# Side-chain substitutions in a minibinder against an ABM domain-containing protein

Target, an ABM domain-containing protein: MIVEYLRYSVPDDQQAAFIRDYQAAKEPLLHSPYAISFEIAQCSDEPTQFIIRIEWTSAEDHLKSFRASAEFREFFIHIRPYVGMIAEMRHYQPC

Starting minibinder, 87 residues: SEEEARRRLMRRILIAIYFEGSEIIVTGEEELKDGEERRLIARLVDEAAEVIFREDTPEAVRRFMEENRGDVRRVFRIFARVARALR

A model of the two together, with the target as the first chain:
């Protein structure tokens, strides 16, 4: 199991759409056998900053198996408008 | 600073290659001219993922761009062609 954190900087006028689209993206993401959990959170004192936490069964399952799946295609359709707003995207090993 | 902005731009290019390239291989393969285009995209996607998720340093990002400059340009031309064909 490995954790992915994505940090986004989303302009004020796109935040409502960003939240709505990511909630829609949650459904295909969690239908994947490789995605264990999903969480989205907005920074409380800087509303442009969002963090997404995804637990994956493994880094290889994320980067090879999920990436080749129908669930990735369905997930990506929802989040495609925001990919240019990603400030950080990394794997972390829980301690 | 301008150097920080340049690093952010290069990193966004890698992230774009990762997402758009992966999507084309799965859903847009019919729009590719041949297996060479598919292999080029697949290779750059794999290398970009390695930088983004495992070696994410300014040096690794810069090295990826320097070593793949012509291939990156070609891949973005393919992205633009596929986007037009799917409209």
């Amino acid at each position: 199991m490995i954790v992915e954190y994505l940090r986004y900087s989303v302009p004020d006028d796109q935040q409502a759409a960003f939240i709505r689209d990511y909630q829609a993206a949650k459904e295909p993401l969690l239908h994947s056998p490789y995605a264990i959990s999903f969480e989205i959170a907005q920074c409380s004192d800087e509303p442009t900053q969002f963090i997404i936490r995804i637990e994956w069964t493994s880094a290889e399952d994320h980067l090879k198996s999920f990436r080749a799946s129908a669930e990735f295609r369905e997930f990506f359709i929802h989040i495609r408008p925001y990919v240019g707003m990603i400030a950080e995207m990394r794997h972390y090993q829980p301690c | 600073s301008e150097e920080e902005a340049r690093r952010r731009l290069m990193r966004r290019i890698l992230i774009a290659i990762y997402f758009e390239g992966s999507e084309i291989i799965v859903t847009g393969e019919e729009e590719l001219k041949d297996g060479e285009e598919r292999r080029l995209i697949a290779r750059l996607v794999d290398e970009a993922a390695e930088v983004i998720f495992r070696e994410d340093t300014p040096e690794a990002v810069r090295r990826f761009m320097e070593e793949n400059r012509g291939d990156v340009r070609r891949v973005f031309r393919i992205f633009a062609r596929v986007a037009r064909a799917l409209r």

The site combined a hydrophobic surface, formed by target L63, F72, F76, I79, V83, I86 and M89, with the basic side chains of R67, R73 and R80. Binder helix 1 lay across most of it, while helix 2 met target R67 and reached the strand residues E4, M89, R90 and H91. All structures and outcomes here are computed predictions, unverified by measurement.

Each step made substitutions in the template, the best binder up to that point, and was compared with it.

## The arginine rim and the strands

Step 1 changed T to E at position 27 and V to D at position 45. Binder T27 had rested against target R73, and V45 against target R67. The pair was computed to be strongly unfavorable and was dropped. No reliable bound arrangement emerged, so the new contacts were unknown, but placing acids near arginines was apparently no substitute for the original packing.

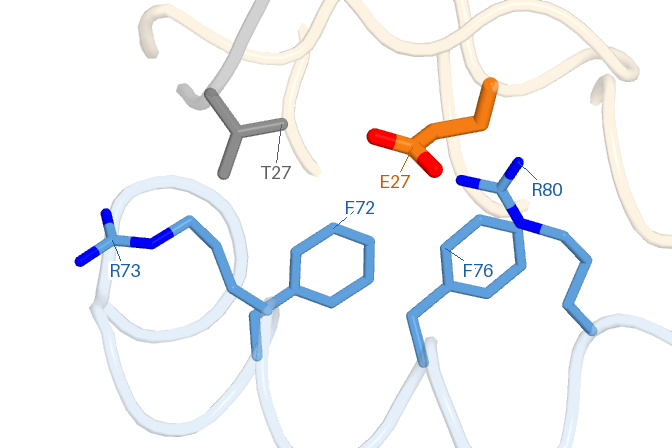
T to E at position 27, overlaid on the template's pose near target F72, R73, F76 and R80, with the old side chain gray, the new one orange and target residues blue. Dashes in these pictures mark polar contacts in a single prediction; a bond that most other predictions lack is treated as absent in the text.

Step 2 substituted D to V at position 56, a loop residue that had only grazed target R90. Predicted binding was essentially unchanged, and the template kept D56. Valine settled against R90, but this peripheral contact seemed to add little.

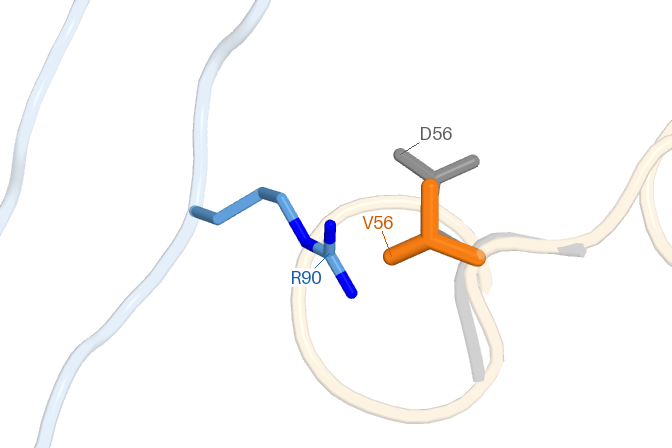
D to V at position 56, beside target R90.

Step 3 combined R to E at position 11 with I to R at position 52. Binder R11 had hydrogen-bonded to the backbone of target A87, and I52 had leaned on target M89. Together they were predicted to impair binding severely, and neither was kept. The complex could not be modelled with confidence. Glutamate cannot donate arginine's hydrogen bond, and a charge probably suited the nonpolar M89 poorly, though either could have caused the loss.

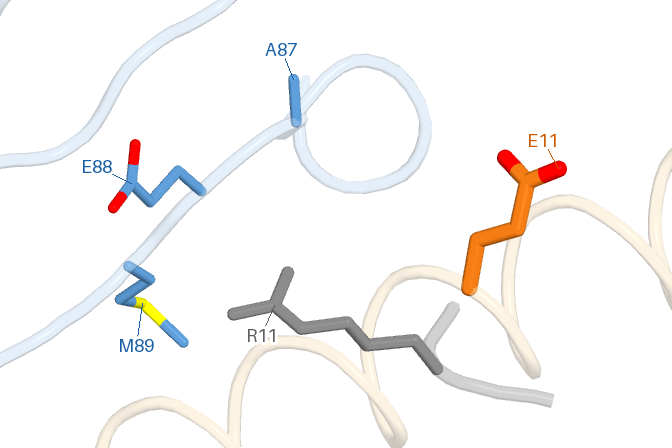
R to E at position 11, overlaid on the template's pose near target A87, E88 and M89.

## Around target L63, R67 and M89

In step 4, the substitution was Y to F at position 18, where the tyrosine had touched target L63, R67 and M89. It was computed to be neutral, so Y18 stayed. Phenylalanine held the same neighbors, and binder S22 gained a hydrogen bond to target R67. The ring therefore appeared to matter more than its hydroxyl.

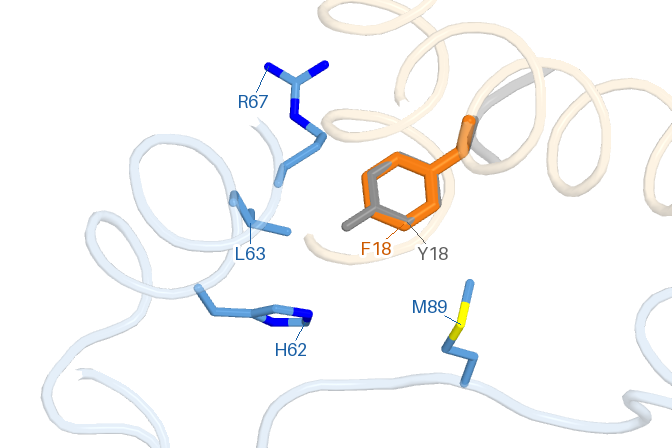
Y to F at position 18, among target H62, L63, R67 and M89.

Step 5 changed V to Y at position 45 and R to I at position 54, both in helix 2. The valine had sat against target R67, while the arginine had scarcely reached target A59. Binding was predicted to be greatly impaired, and the template stood. The variant had no dependable placement on the target. A bulky ring may have crowded R67, although losing an exposed arginine could also have affected the helix.

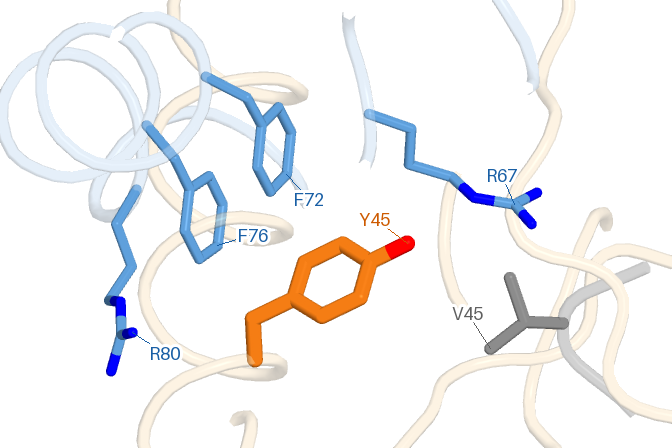
V to Y at position 45, overlaid on the template's pose with target R67, F72, F76 and R80.

Step 6 paired I to V at position 15 with D to E at position 46. Binder I15 had contacted target I86 and M89, and D46 had formed salt bridges with target K64 and R67. This combination was computed to be unfavorable and was set aside. E46 preserved the salt bridges, whereas V15 reached only M89. The lost contact with I86 was the likelier cause, though it was not tested alone.

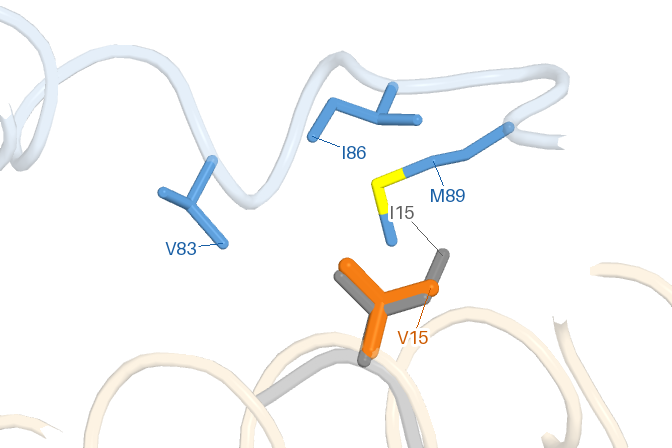
I to V at position 15, near target V83, I86 and M89.

Step 7 introduced F to L at position 19 and S to M at position 22. Binder F19 had nestled among target F72, F76, I79, V83, I86 and M89, with S22 against target R67 and F72. The substitutions were predicted to impair binding and were not retained. M22 kept the serine's neighbors, but L19 touched only V83. Binder Y18 also lost target L63 and R67, and binder E20 lost target F76, although binder V26 gained target F72. Leucine probably underfilled the pocket, and the longer methionine may have displaced the helix.

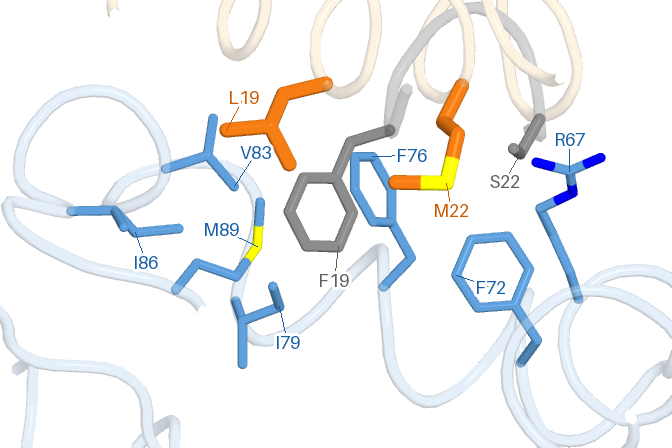
F to L at position 19 and S to M at position 22, with target R67, F72, F76, I79, V83, I86 and M89.

Step 8 changed R to F at position 12 and Y to Q at position 18. Binder R12 had brushed target G84, and Y18 had lain against target L63, R67 and M89. The result was computed to be unfavorable, leaving the template as it was. F12 gained packing against target V83 and G84, while Q18 traded the ring's contacts for a hydrogen bond to R67. That arginine also separated from binder V45 and D46. Since phenylalanine had been tolerated at position 18, loss of the ring was a plausible explanation.

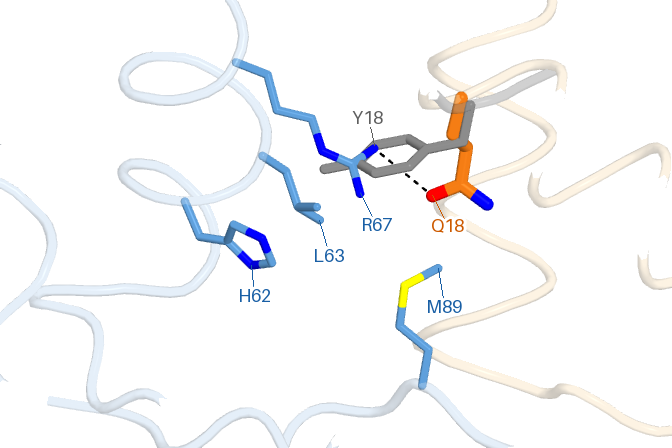
Y to Q at position 18, among target H62, L63, R67 and M89.

## The pocket by target E4 and the face of helix 2

Step 9 substituted I to P at position 52 and F to L at position 53. Binder I52 had touched target M89, and F53 had occupied a pocket lined by target E4, H62, L63, M89, R90 and H91. A large impairment of binding was predicted, and both were discarded. The binder shifted, bringing P52 onto target L63 and L53 onto target A59, L63 and K64. New polar contacts formed, but binder I15 lost target M89, and binder E20 lost target F76 and R80. Proline may have distorted helix 2, and leucine may have been too small to anchor it.

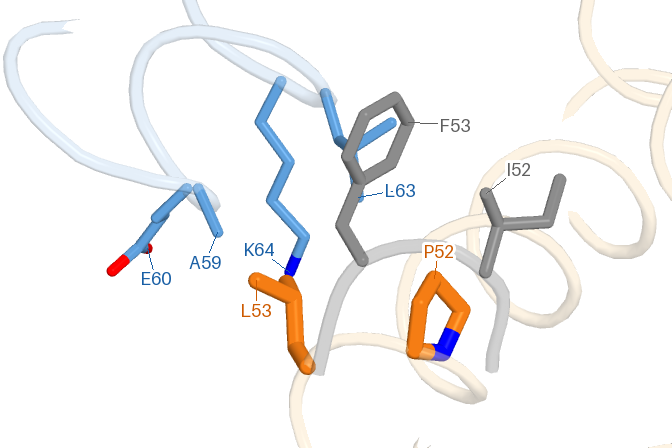
I to P at position 52 and F to L at position 53, with the old binder laid onto the new pose near target A59, E60, L63 and K64.

Step 10 changed F to Y at position 53, in that same pocket, and D to N at position 56, where the aspartate had just reached target R90. The pair was computed to be favorable and entered the template. Y53 kept the ring's contacts and added a hydrogen bond to target E4, while N56 rested against R90. Similar packing by valine in step 2 had made no difference, which pointed toward the hydrogen bond without isolating it.

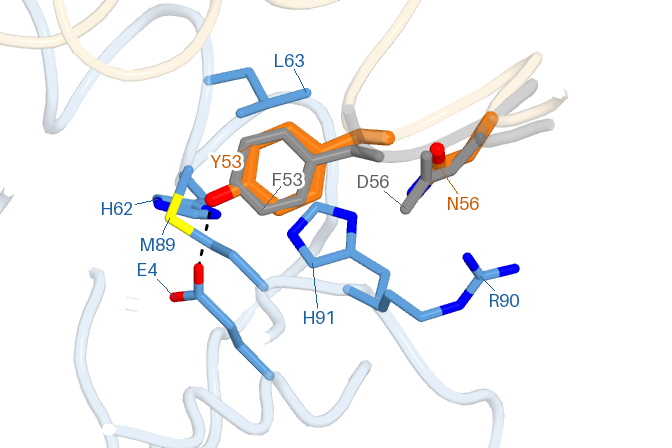
F to Y at position 53 and D to N at position 56, with target E4, H62, L63, M89, R90 and H91.

Step 11 tested V to M at position 45, whose side chain had lain against target R67. On its own, this was predicted to impair binding sharply, so V45 remained. M45 made a backbone hydrogen bond to R67 but lost the packing. Alongside the aspartate and tyrosine variants, this suggested a need for a compact, nonpolar side chain.

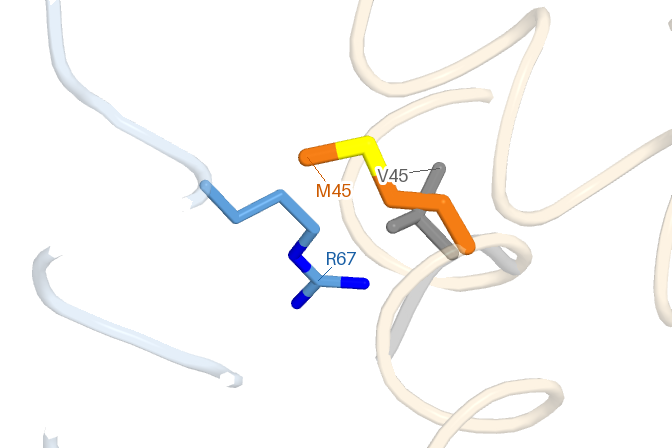
V to M at position 45, beside target R67.

Step 12 substituted Y to Q at position 53, where the tyrosine had filled the pocket and bonded to target E4. The change was computed to be highly unfavorable and was rejected. Q53 lay against target A59, E60 and L63. As in step 9, binder E20 lost target F76 and R80. Binder I52 also left target M89, and binder R11 approached the like-charged target R90. A polar group without the ring apparently could not hold the binder in place.

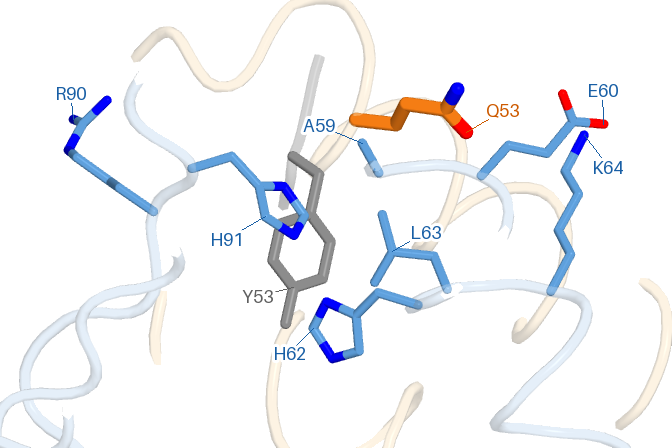
Y to Q at position 53, with target A59, E60, H62, L63, K64, R90 and H91.

## Around target R73 and R80

Step 13 combined R to L at position 7 with T to S at position 27. Binder R7 had made no lasting target contact, and T27 had touched target R73. These were predicted to improve binding, and both were carried forward. L7 still had no consistent partner and S27 still met R73, so the contacts did not explain the gain.

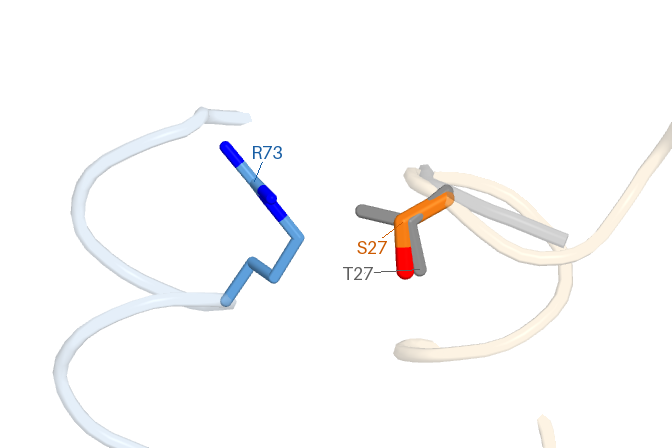
T to S at position 27, beside target R73.

Step 14 changed L to R at position 86, a helix 3 residue with no persistent target contact. It was computed to be favorable and joined the template. Binder R86 sat near target R73 and R80, which would ordinarily be repulsive. However, binder E23 gained packing and a salt bridge with R73, so the benefit may have come indirectly from rearranged charges.

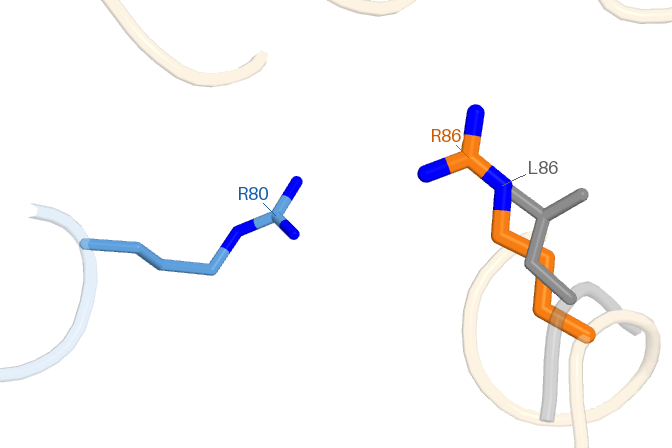
L to R at position 86, near target R80.

Step 15 introduced V to E at position 26 and Y to F at position 53. Binder V26 had contacted target A68 and R73, and Y53 had hydrogen-bonded to target E4 from within its pocket. Binding was predicted to be impaired, and neither was adopted. F53 kept the packing without the hydrogen bond. E26 touched only A68, and binder E23 and S27 both lost R73. The result fitted a useful hydroxyl at position 53, but the disruption around R73 could equally have accounted for it.

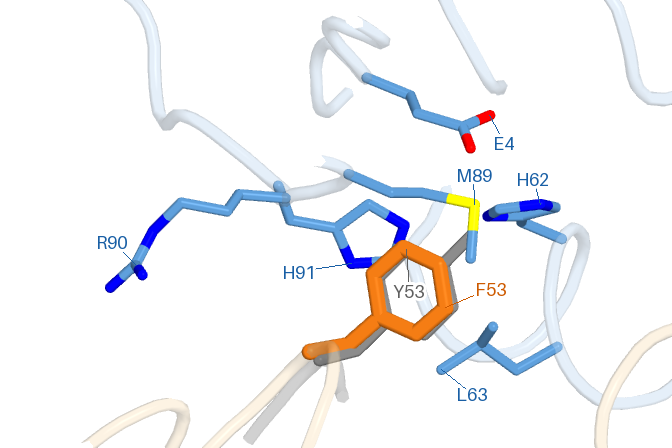
Y to F at position 53, among target E4, H62, L63, M89, R90 and H91.

Step 16 paired E to Y at position 23 with I to M at position 52. Binder E23 had lain against target R73 and F76 and formed salt bridges with R73 and R80, while I52 had touched target M89. The variant was computed to be unfavorable and was not kept. Y23 spread over target R73, F76, I77 and R80, and M52 still met M89. Binder F19 exchanged target I79 for I86, and binder S27 lost R73. The broader packing probably did not repay the lost salt bridges, though methionine may have contributed.

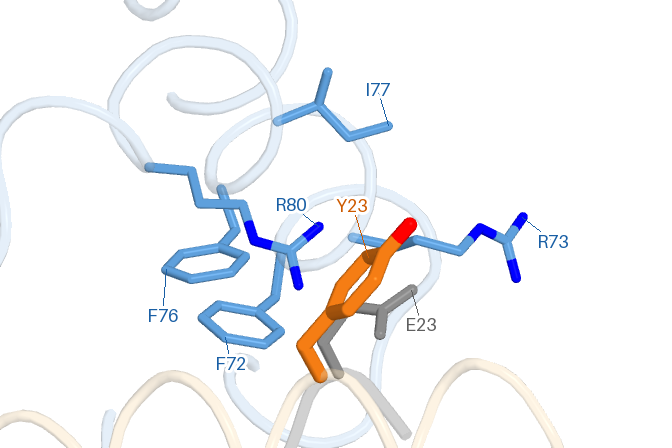
E to Y at position 23, with target F72, R73, F76, I77 and R80.

## The whole interface

The best design was the template from step 14, carrying L7, S27, Y53, N56 and R86. It was computed to be far more favorable than the start, with a confidently modelled interface.

Its sequence: SEEEARLRLMRRILIAIYFEGSEIIVSGEEELKDGEERRLIARLVDEAAEVIYRENTPEAVRRFMEENRGDVRRVFRIFARVARARR

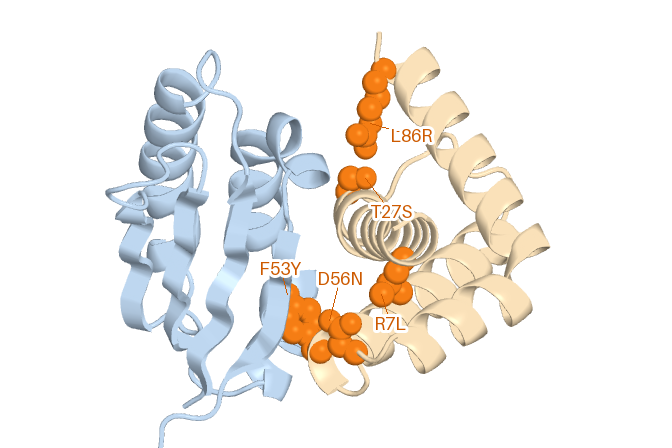
The whole final complex, with the target pale blue, the binder pale orange and side chains that differ from the start as orange spheres.

For this target, the predictions favored aromatic anchors at binder positions 18, 19 and 53: tyrosine or phenylalanine against target L63, R67 and M89, phenylalanine in the pocket by target F72 and F76, and a ring, probably best tyrosine, beside target E4. Branched nonpolar residues supported them, with isoleucines at positions 15 and 52 over target M89 and a compact valine at position 45 against target R67. Acids at binder positions 20, 23 and 46 matched the target's arginines.

The clearest predicted penalties came from replacing the ring at position 53 with glutamine and lengthening position 45 to methionine. Paired substitutions also argued, less specifically, against shrinking positions 15, 18 or 19, placing proline or a charge at position 52, and trading the salt bridges at position 23 for bulk.